# An antibody Fv against ClpS

The target was ClpS, the ATP-dependent Clp protease adaptor protein from Chitinophaga.

Target sequence: MDKMYNVHISGYREGKLPFVSLVKLLLKYKNMSLEDARATVDKVWARKPIAVEFTDLNTATEFSKSADEAGLNCIVNEQP

Starting Fv, with each chain numbered sequentially: VH: QVQLLESGAELARPGASVKLSCKASGYTFTDHFMQWVRQRPGQGLEWIGAIYPENGITRYSQKFKGKATLTADTSSSTASMQLSSLASEDSAVYYCARKGGKRDYWGQGTSVTVSS VL: DIQMTQSPSSLSASLGGKVTITCKANQDVDLFLAWYQHKPGKGPRLLIYYASRLRSGISSRFSGSGSGRDYSFSISNLEPEDAATYYCLQNVDIPDTFGGGTKLEIK

The predicted pose of the binder on its target:
């Protein structure tokens, strides 16, 4: 059984959500429709924590690092 | 078959308040921001603000802070906007909208007329 | 706030013709630009999102293009029902801001 990883996004640091940066990251890494990516980012804007799933730790780490650089609070965990 | 049904036209005097409503159906009301936009006569469209009904979080254009107050009633799937201290420049058509790519839906508009 | 300068403010065109409307932002909007049709007594109608993506159910006579700060919207093979006011909208930053609108008359 392949391991799964979550990047948990719990919020943003600068008082303003980096909408475009997060939408672009979701489009790049998750093969989402634009509508679904915008809906996901809206949850963060509404202060709702989210989790983004990956099958590869290196990819999850790349995503988390890019999100952190954009001003998002991120933690990477292996799913149980 | 998403529908946003707005309340009827309002006629008010300067200094009064009005409350506009927007009843949603055909989608999960709690899971999407409801947004508000206005159009003054002879003017373009202006974004007012948005509310996330699940937790009541609001976002406002700076111009409308103190003018508009957004609320949502999840039991009736109804978003509301209260406009306070009405002045003639608040006369406009007000729209509720659920915007976002192909899931873009708008109400029919509510006319507010402020006259002495 | 991001300012959207839309031009022209009005235009008149013949059935079967083509028109082009432009919007220029004072900051990059990174393709987060939409085009709306608005007729009196109705809510605005989304035609194009993400600068060039046609909404499902909208005629391919409508098109959008552009990047960065400069965007264009075109209607080909004009029909009588195309008479309306058209707006661009940026949704890259809060508040969302619309262009000033372009009133299209069909003669």
């Amino acid at each position: 059984m392949d391991k799964m990883y979550n990047v948990h996004i719990s919020g943003y640091r600068e008082g303003k959500l980096p909408f475009v940066s997060l939408v672009k990251l979701l489009l790049k890494y998750k093969n989402m429709s634009l509508e679904d990516a915008r809906a996901t980012v809206d949850k963060v804007w509404a202060r709702k924590p989210i989790a983004v799933e990956f099958t590869d730790l290196n990819t999850a780490t790349e995503f988390s690092k890019s999100a952190d650089e954009a001003g998002l609070n991120c933690i990477v965990n292996e799913q149980p | 078959q998403v529908q946003l049904l707005e309340s009827g036209a309002e006629l008010a005097r300067p200094g009064a308040s009005v409350k506009l409503s927007c009843k949603a159906s055909g989608y999960t009301f709690t899971d999407h921001f409801m947004q508000w936009v206005r159009q003054r006569p002879g003017q373009g469209l202006e974004w007012i603000g948005a509310i996330y009904p699940e937790n009541g979080i609001t976002r406002y254009s700076q111009k409308f802070k103190g003018k508009a107050t957004l609320t949502a009633d999840t039991s009736s799937s109804t978003a509301s906007m209260q406009l306070s201290s009405l002045a003639s420049e608040d006369s406009a058509v007000y729209y509720c909208a659920r915007k976002g790519g192909k899931r873009d839906y708008w109400g029919q508009g509510t006319s507010v007329t402020v006259s002495s | 706030d991001i300012q959207m300068t839309q031009s022209p403010s009005s235009l008149s065109a013949s059935l079967g013709g083509k028109v082009t409307i432009t919007c220029k932002a004072n900051q990059d909007v990174d393709l987060f630009l939409a085009w709306y049709q608005h007729k009196p007594g109705k809510g605005p109608r989304l035609l194009i999102y993400y600068a060039s993506r046609l909404r499902s159910g909208i005629s391919s006579r409508f098109s959008g293009s552009g990047s960065g700060r400069d965007y264009s919207f075109s209607i080909s093979n004009l029909e009588p029902e195309d008479a309306a006011t058209y707006y661009c909208l940026q949704n890259v930053d809060i508040p969302d801001t619309f262009g000033g609108g372009t009133k299209l008359e069909i003669k």

Every structure and every effect on binding here came from a prediction model, and none was measured.

## Heavy CDR-H2 and light CDR-L3

We began with heavy R59L and light N91Q/V92Y. Heavy R59 had hydrogen-bonded to the target's Y12 and W45, the backbone of light N91 to the target's R38, and light V92 had rested on the target's V20. Against the starting design, our baseline, predicted binding was judged far worse. The model found no reliable pose. Leucine could not supply arginine's hydrogen bonds, and the larger light-chain residues may have crowded the interface.

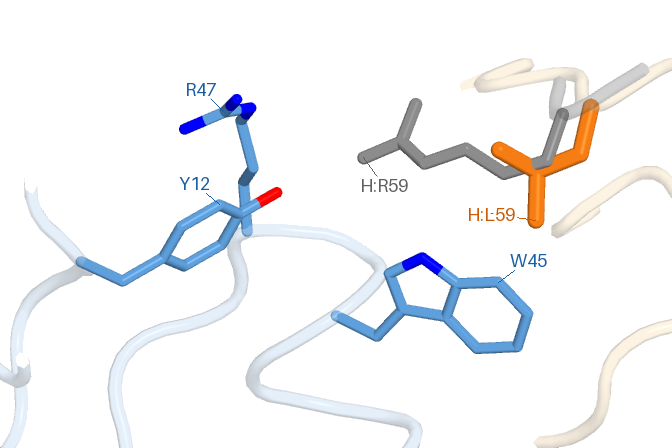
Heavy R59L near the target's Y12, W45 and R47, with old side chains gray, new ones orange and target residues blue. These views use one predicted model apiece and draw its polar contacts as dashes; the text goes by what most predictions agree on, which may be fewer bonds.

Next came heavy Y52R/R59Q and light N91R, which revisited two of those positions and replaced a tyrosine lying against the target's A46 and K48. In this binder, the changes sharply reduced predicted binding. Again the pose was uncertain. The new arginines sat near the target's K48 and R38, so charge repulsion was a plausible contributor.

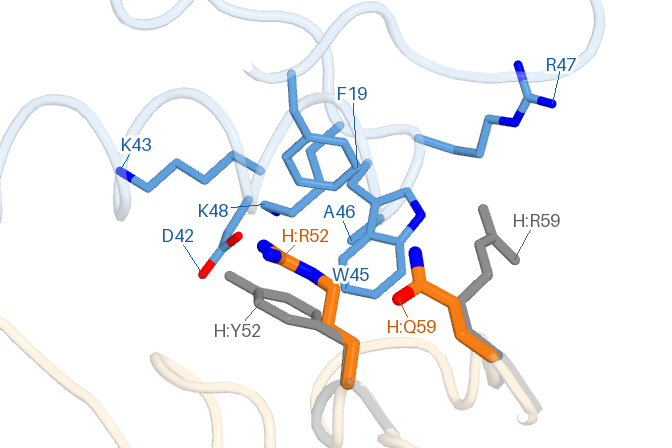
Heavy R59Q and Y52R, laid onto the baseline's pose, with target residues including W45, A46, R47 and K48.

## CDR-H1, CDR-L1 and their neighbors

Step three was heavy F33V with light D30V/F32Y. Heavy F33 had covered the target's D42, W45 and A46. Light D30 had touched the target's V20 and formed a salt bridge with its K24, while light F32 had met its V20 and V23. Once these changes were introduced, the modelled interaction strengthened greatly, and this became the baseline.

The pose shifted. Light Y32 now lay against the target's V23, L34 and R38 and hydrogen-bonded to the L34 backbone, presumably through its added hydroxyl. Light V30 leaned on the target's K24, and heavy V33 still reached its D42 and W45. The tyrosine offered an attractive explanation, but the smaller heavy V33 may also have let the Fv settle differently.

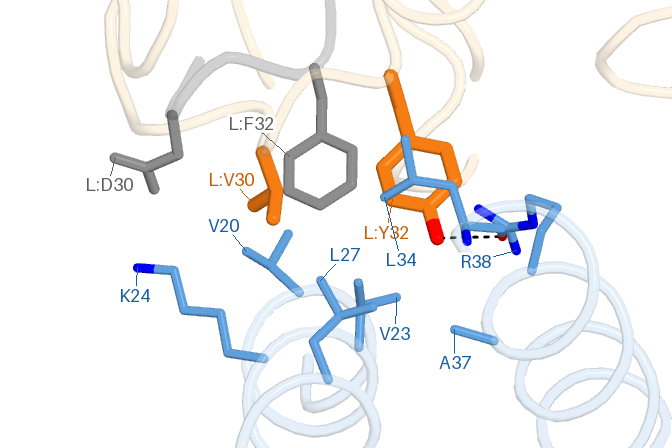
Light F32Y and D30V with target residues including V23, K24, L34 and R38.

Then came light Y32T/Y50I/N91M. The two tyrosines had hydrogen-bonded to the target's backbone at L34 and E35 respectively, and light N91 still held the target's R38. Due to these changes, the predicted interaction was severely undermined. No dependable pose emerged. Both rings and their hydroxyls were gone, although the long methionine could also have been responsible.

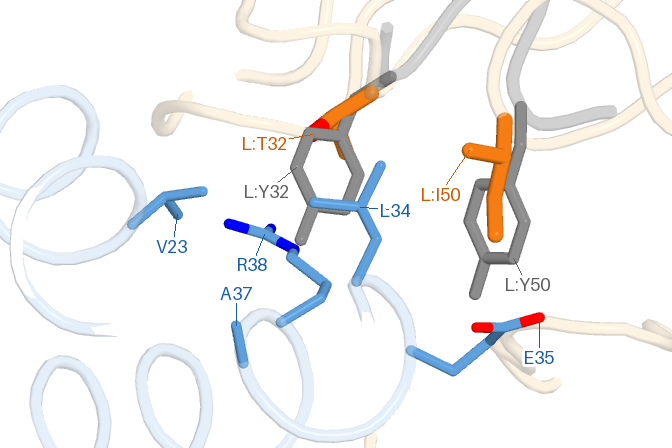
Light Y32T and Y50I with the target's V23, L34, E35, A37 and R38.

Step five combined heavy Y52I with light L31I/Y50H. Heavy Y52 had touched the target's A46 and K48, light L31 its L34, and light Y50 its L34 and E35. Set against the baseline, the variant's computed binding was judged worse. Light I31 and H50 kept their neighbors, but the hydrogen bond to the target's E35 disappeared. Heavy I52 met the target's W45 and A46 but missed K48, suggesting that a ring spanned this patch better.

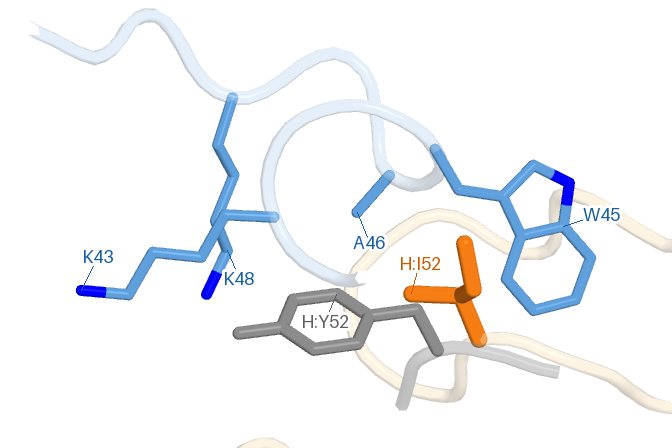
Heavy Y52I with the target's K43, W45, A46 and K48.

Heavy V33Y/I57V and light Y32P followed. Heavy V33 had rested on the target's D42 and W45, heavy I57 on its A46 and R47, and light Y32 on the patch around its L34. The combination cut predicted binding steeply and left the pose unresolved. Proline probably could not stand in for the light-chain tyrosine, and restoring a ring at heavy 33 may have obstructed the shifted fit.

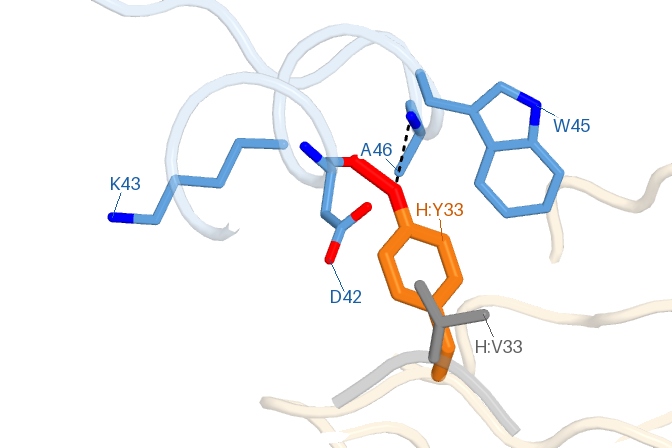
Heavy V33Y with the target's D42, K43, W45 and A46.

## CDR-L3 and the hydrophobic contacts

Step seven brought heavy N55I and light N91A/D93V. Heavy N55 had hydrogen-bonded to the backbone of the target's A46, light N91 had bonded to the target's R38, and light D93 had touched its F19. With these in place, the modelled interaction weakened greatly. The light-chain contacts survived, and light D96 even gained a salt bridge to the target's R38. Heavy I55, however, could only rest against the target's A46, and nearby heavy-chain contacts with its W45, R47 and K48 fell away. The missing hydrogen bond may have loosened CDR-H2.

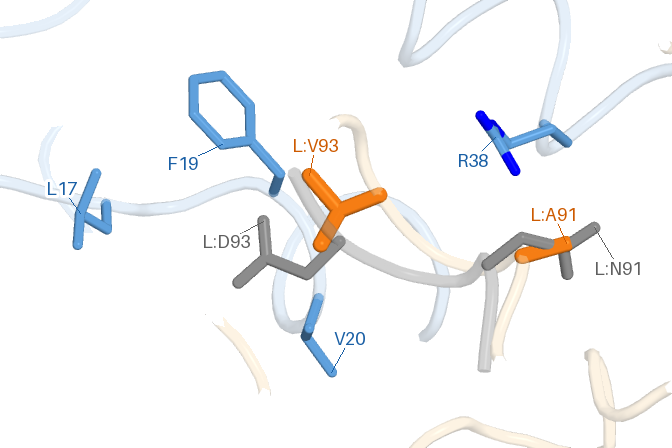
Light D93V and N91A with the target's L17, F19, V20 and R38.

Next were heavy T58M and light V92F/I94V. Heavy T58 had only grazed the target's W45, whereas light I94 sat against it. Light V92 had touched the target's V20 and bonded through its backbone to the target's R38. These changes badly undermined the predicted interaction. With no trustworthy pose, we could only note that both aromatic replacements at light 92 had accompanied large losses, perhaps for lack of room.

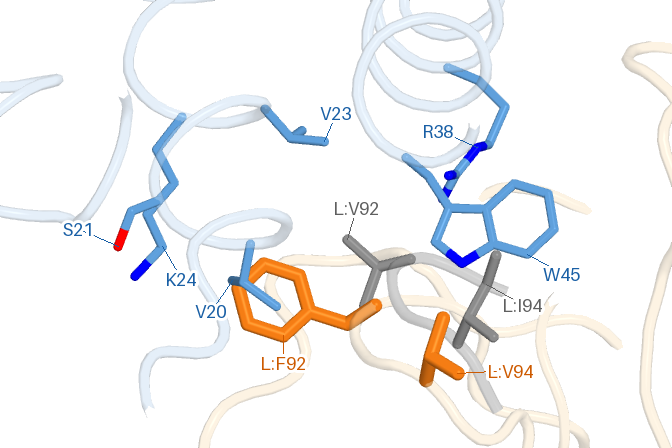
Light V92F and I94V, laid onto the baseline's pose, with target residues including V20, R38 and W45.

Light V30G/Y32K/I94T replaced side chains that had lain against the target's K24, its L34 patch and its W45, respectively. Compared with the baseline, predicted binding was judged far worse. The model could not settle on a pose. These changes stripped hydrophobic surface from several sites at once, and the lysine may also have been repelled by the target's R38.

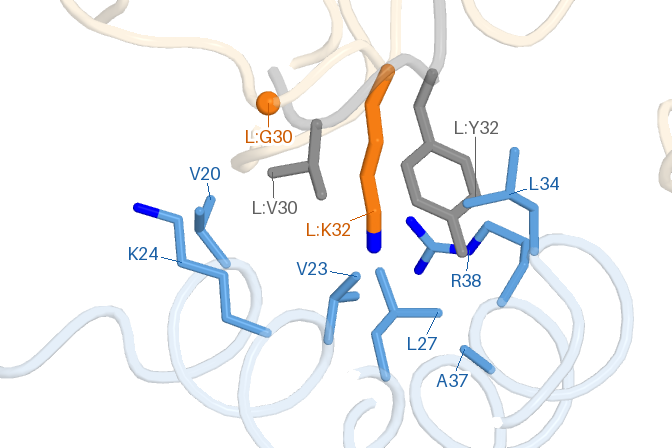
Light Y32K and V30G, laid onto the baseline's pose, with target residues including V23, K24, L34 and R38.

## CDR-H3 and the target's L34 and E35

Step ten was heavy I57V/G100Q with light N91T. Heavy I57 had touched the target's A46 and R47, heavy G100 had no steady partner, and light N91 had its backbone bond to the target's R38. In this binder, the changes boosted predicted binding, giving us a new baseline.

Heavy V57 now met the target's W45 and A46. Heavy Q100 reached the target's E35, which also regained a salt bridge with heavy R103. Light T91 kept the backbone bond, so a compact residue apparently sufficed there. Heavy I57V had also appeared in step six, a reminder that one change could not be judged apart from its companions.

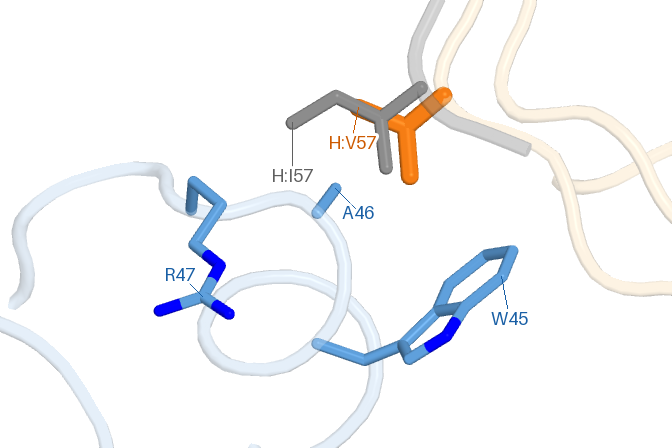
Heavy I57V with the target's W45, A46 and R47.

Then came light Y32I/Y50R/V92P. Both tyrosines had bordered the target's L34, and light V92 had contacted its V20 and R38. Once these changes were introduced, the computed interaction weakened greatly. Light I32 and R50 touched only the target's L34, and the hydrogen bond to its backbone was lost. Light P92 kept the target's V20 but lost the bond to R38. Hydrophobicity alone seemed insufficient at light 32.

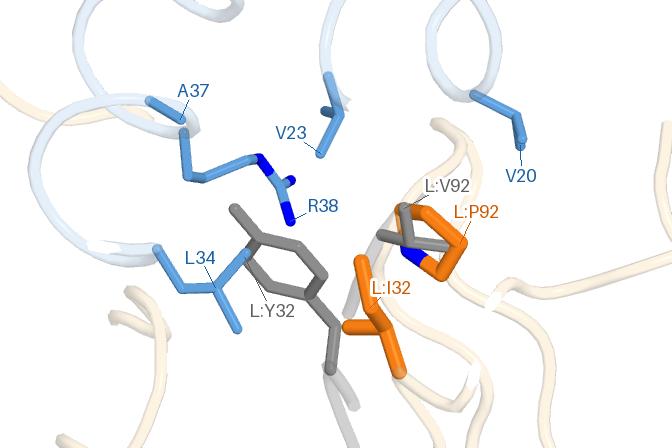
Light Y32I and V92P with the target's V20, V23, L34, A37 and R38.

Step twelve combined heavy R103K with light R53N/P95A. Heavy R103 had formed the salt bridge with the target's E35, while neither light-chain residue had a steady contact. Due to these changes, the predicted interaction was reinforced, and the variant became the baseline.

None of the new side chains held the target steadily, so their contacts did not explain the gain. Elsewhere, heavy Y52 reached the target's W45, heavy R59 its L17, and light D93 its V20, while salt bridges to its E35 and K24 disappeared. Removing proline may have let CDR-L3 adjust.

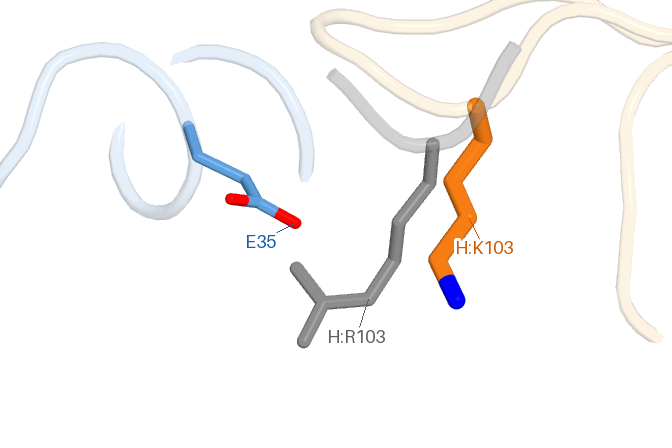
Heavy R103K with the target's E35.

## The patches around the target's W45 and K24

Heavy V57E/Q100E and light V30S came next. Heavy V57 had rested on the target's W45 and A46, heavy Q100 had brushed its helix from E35 to D42, and light V30 had leaned on its K24. Against the baseline, modelled binding was judged far worse. Heavy E57 lost the target's W45, heavy E100 sat near the like-charged target D42, and light S30 made only glancing contact. Lost packing and repulsion probably both contributed.

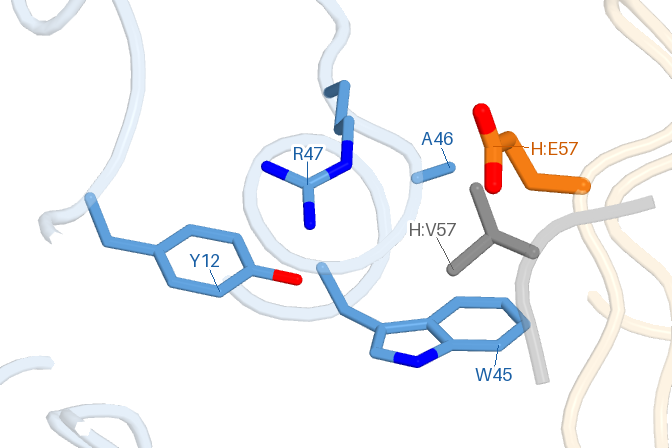
Heavy V57E with the target's Y12, W45, A46 and R47.

Step fourteen was heavy Y52F with light D28N/Y50T. Heavy Y52 had spanned the target's W45, A46 and K48, light D28 had touched its K24, and light Y50 its L34 and E35. The changes did not appreciably alter predicted binding, and the baseline stayed. Heavy F52 kept the same contacts, suggesting that the ring mattered more than the hydroxyl. Light T50 lost the target's E35, perhaps offset by light N28's backbone bond to its K24 and light Y32's new contact with its L27.

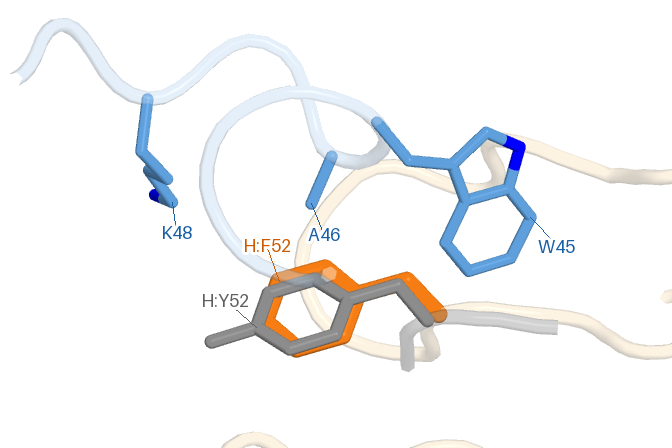
Heavy Y52F with the target's W45, A46 and K48.

Heavy R59K and light Y32H/D96N followed. Heavy R59 had lain against the target's L17 and W45, light Y32 had held its L34 patch, and light D96 had no steady partner. Once these were introduced, the predicted interaction weakened greatly. Heavy K59 lost the target's L17, and light N96 remained uninvolved. Light H32 merely skimmed the patch without the hydrogen bond, probably because histidine lacked tyrosine's reach.

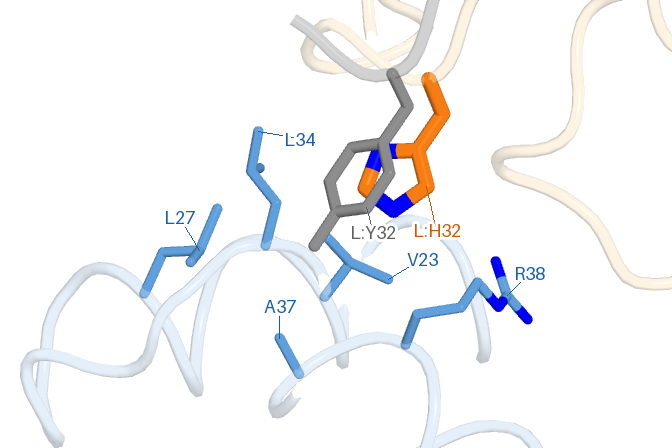
Light Y32H with the target's V23, L27, L34, A37 and R38.

## What the target asked of a binder

The best design came from step twelve and was predicted to bind far better than the start. It carried heavy F33V/I57V/G100Q/R103K and light D30V/F32Y/R53N/N91T/P95A.

Its sequence: VH: QVQLLESGAELARPGASVKLSCKASGYTFTDHVMQWVRQRPGQGLEWIGAIYPENGVTRYSQKFKGKATLTADTSSSTASMQLSSLASEDSAVYYCARKQGKKDYWGQGTSVTVSS VL: DIQMTQSPSSLSASLGGKVTITCKANQDVVLYLAWYQHKPGKGPRLLIYYASNLRSGISSRFSGSGSGRDYSFSISNLEPEDAATYYCLQTVDIADTFGGGTKLEIK

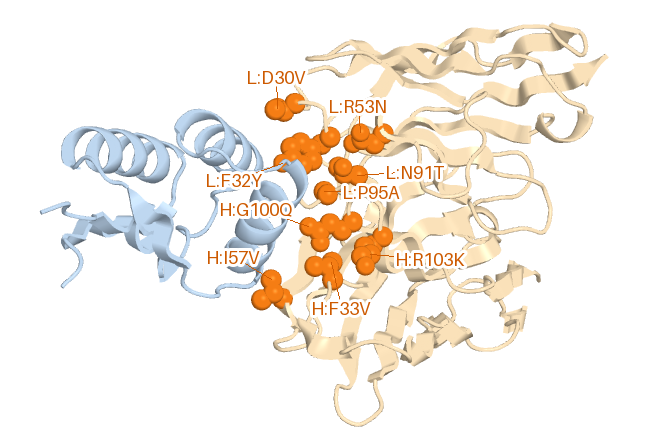
The whole final complex, with the target pale blue, the binder pale orange and side chains that differ from the start as orange spheres.

Because changes always came in groups, these preferences remained inferences. On the light chain, the predictions favored tyrosine at 32, covering the target's V23, L34 and R38 and bonding to the L34 backbone. They favored a compact threonine at light 91, whose backbone held the target's R38, and branched hydrophobic residues at light 30, 92 and 94 against its K24, V20 and W45. Light 50 appeared to tolerate threonine as well as tyrosine.

On the heavy chain, they favored valines at 33 and 57, a ring at 52 and arginine at 59, all gathered around the target's W45. Heavy N55 bonded to the target's A46 backbone, and heavy E54, never varied, paired with its K48.

The predictions disfavored every replacement tried for light Y32 or heavy R59, long or bulky side chains at light 91 and 92, and added acids at heavy 57 and 100. Overall, they favored close packing and backbone hydrogen bonds over extra salt bridges.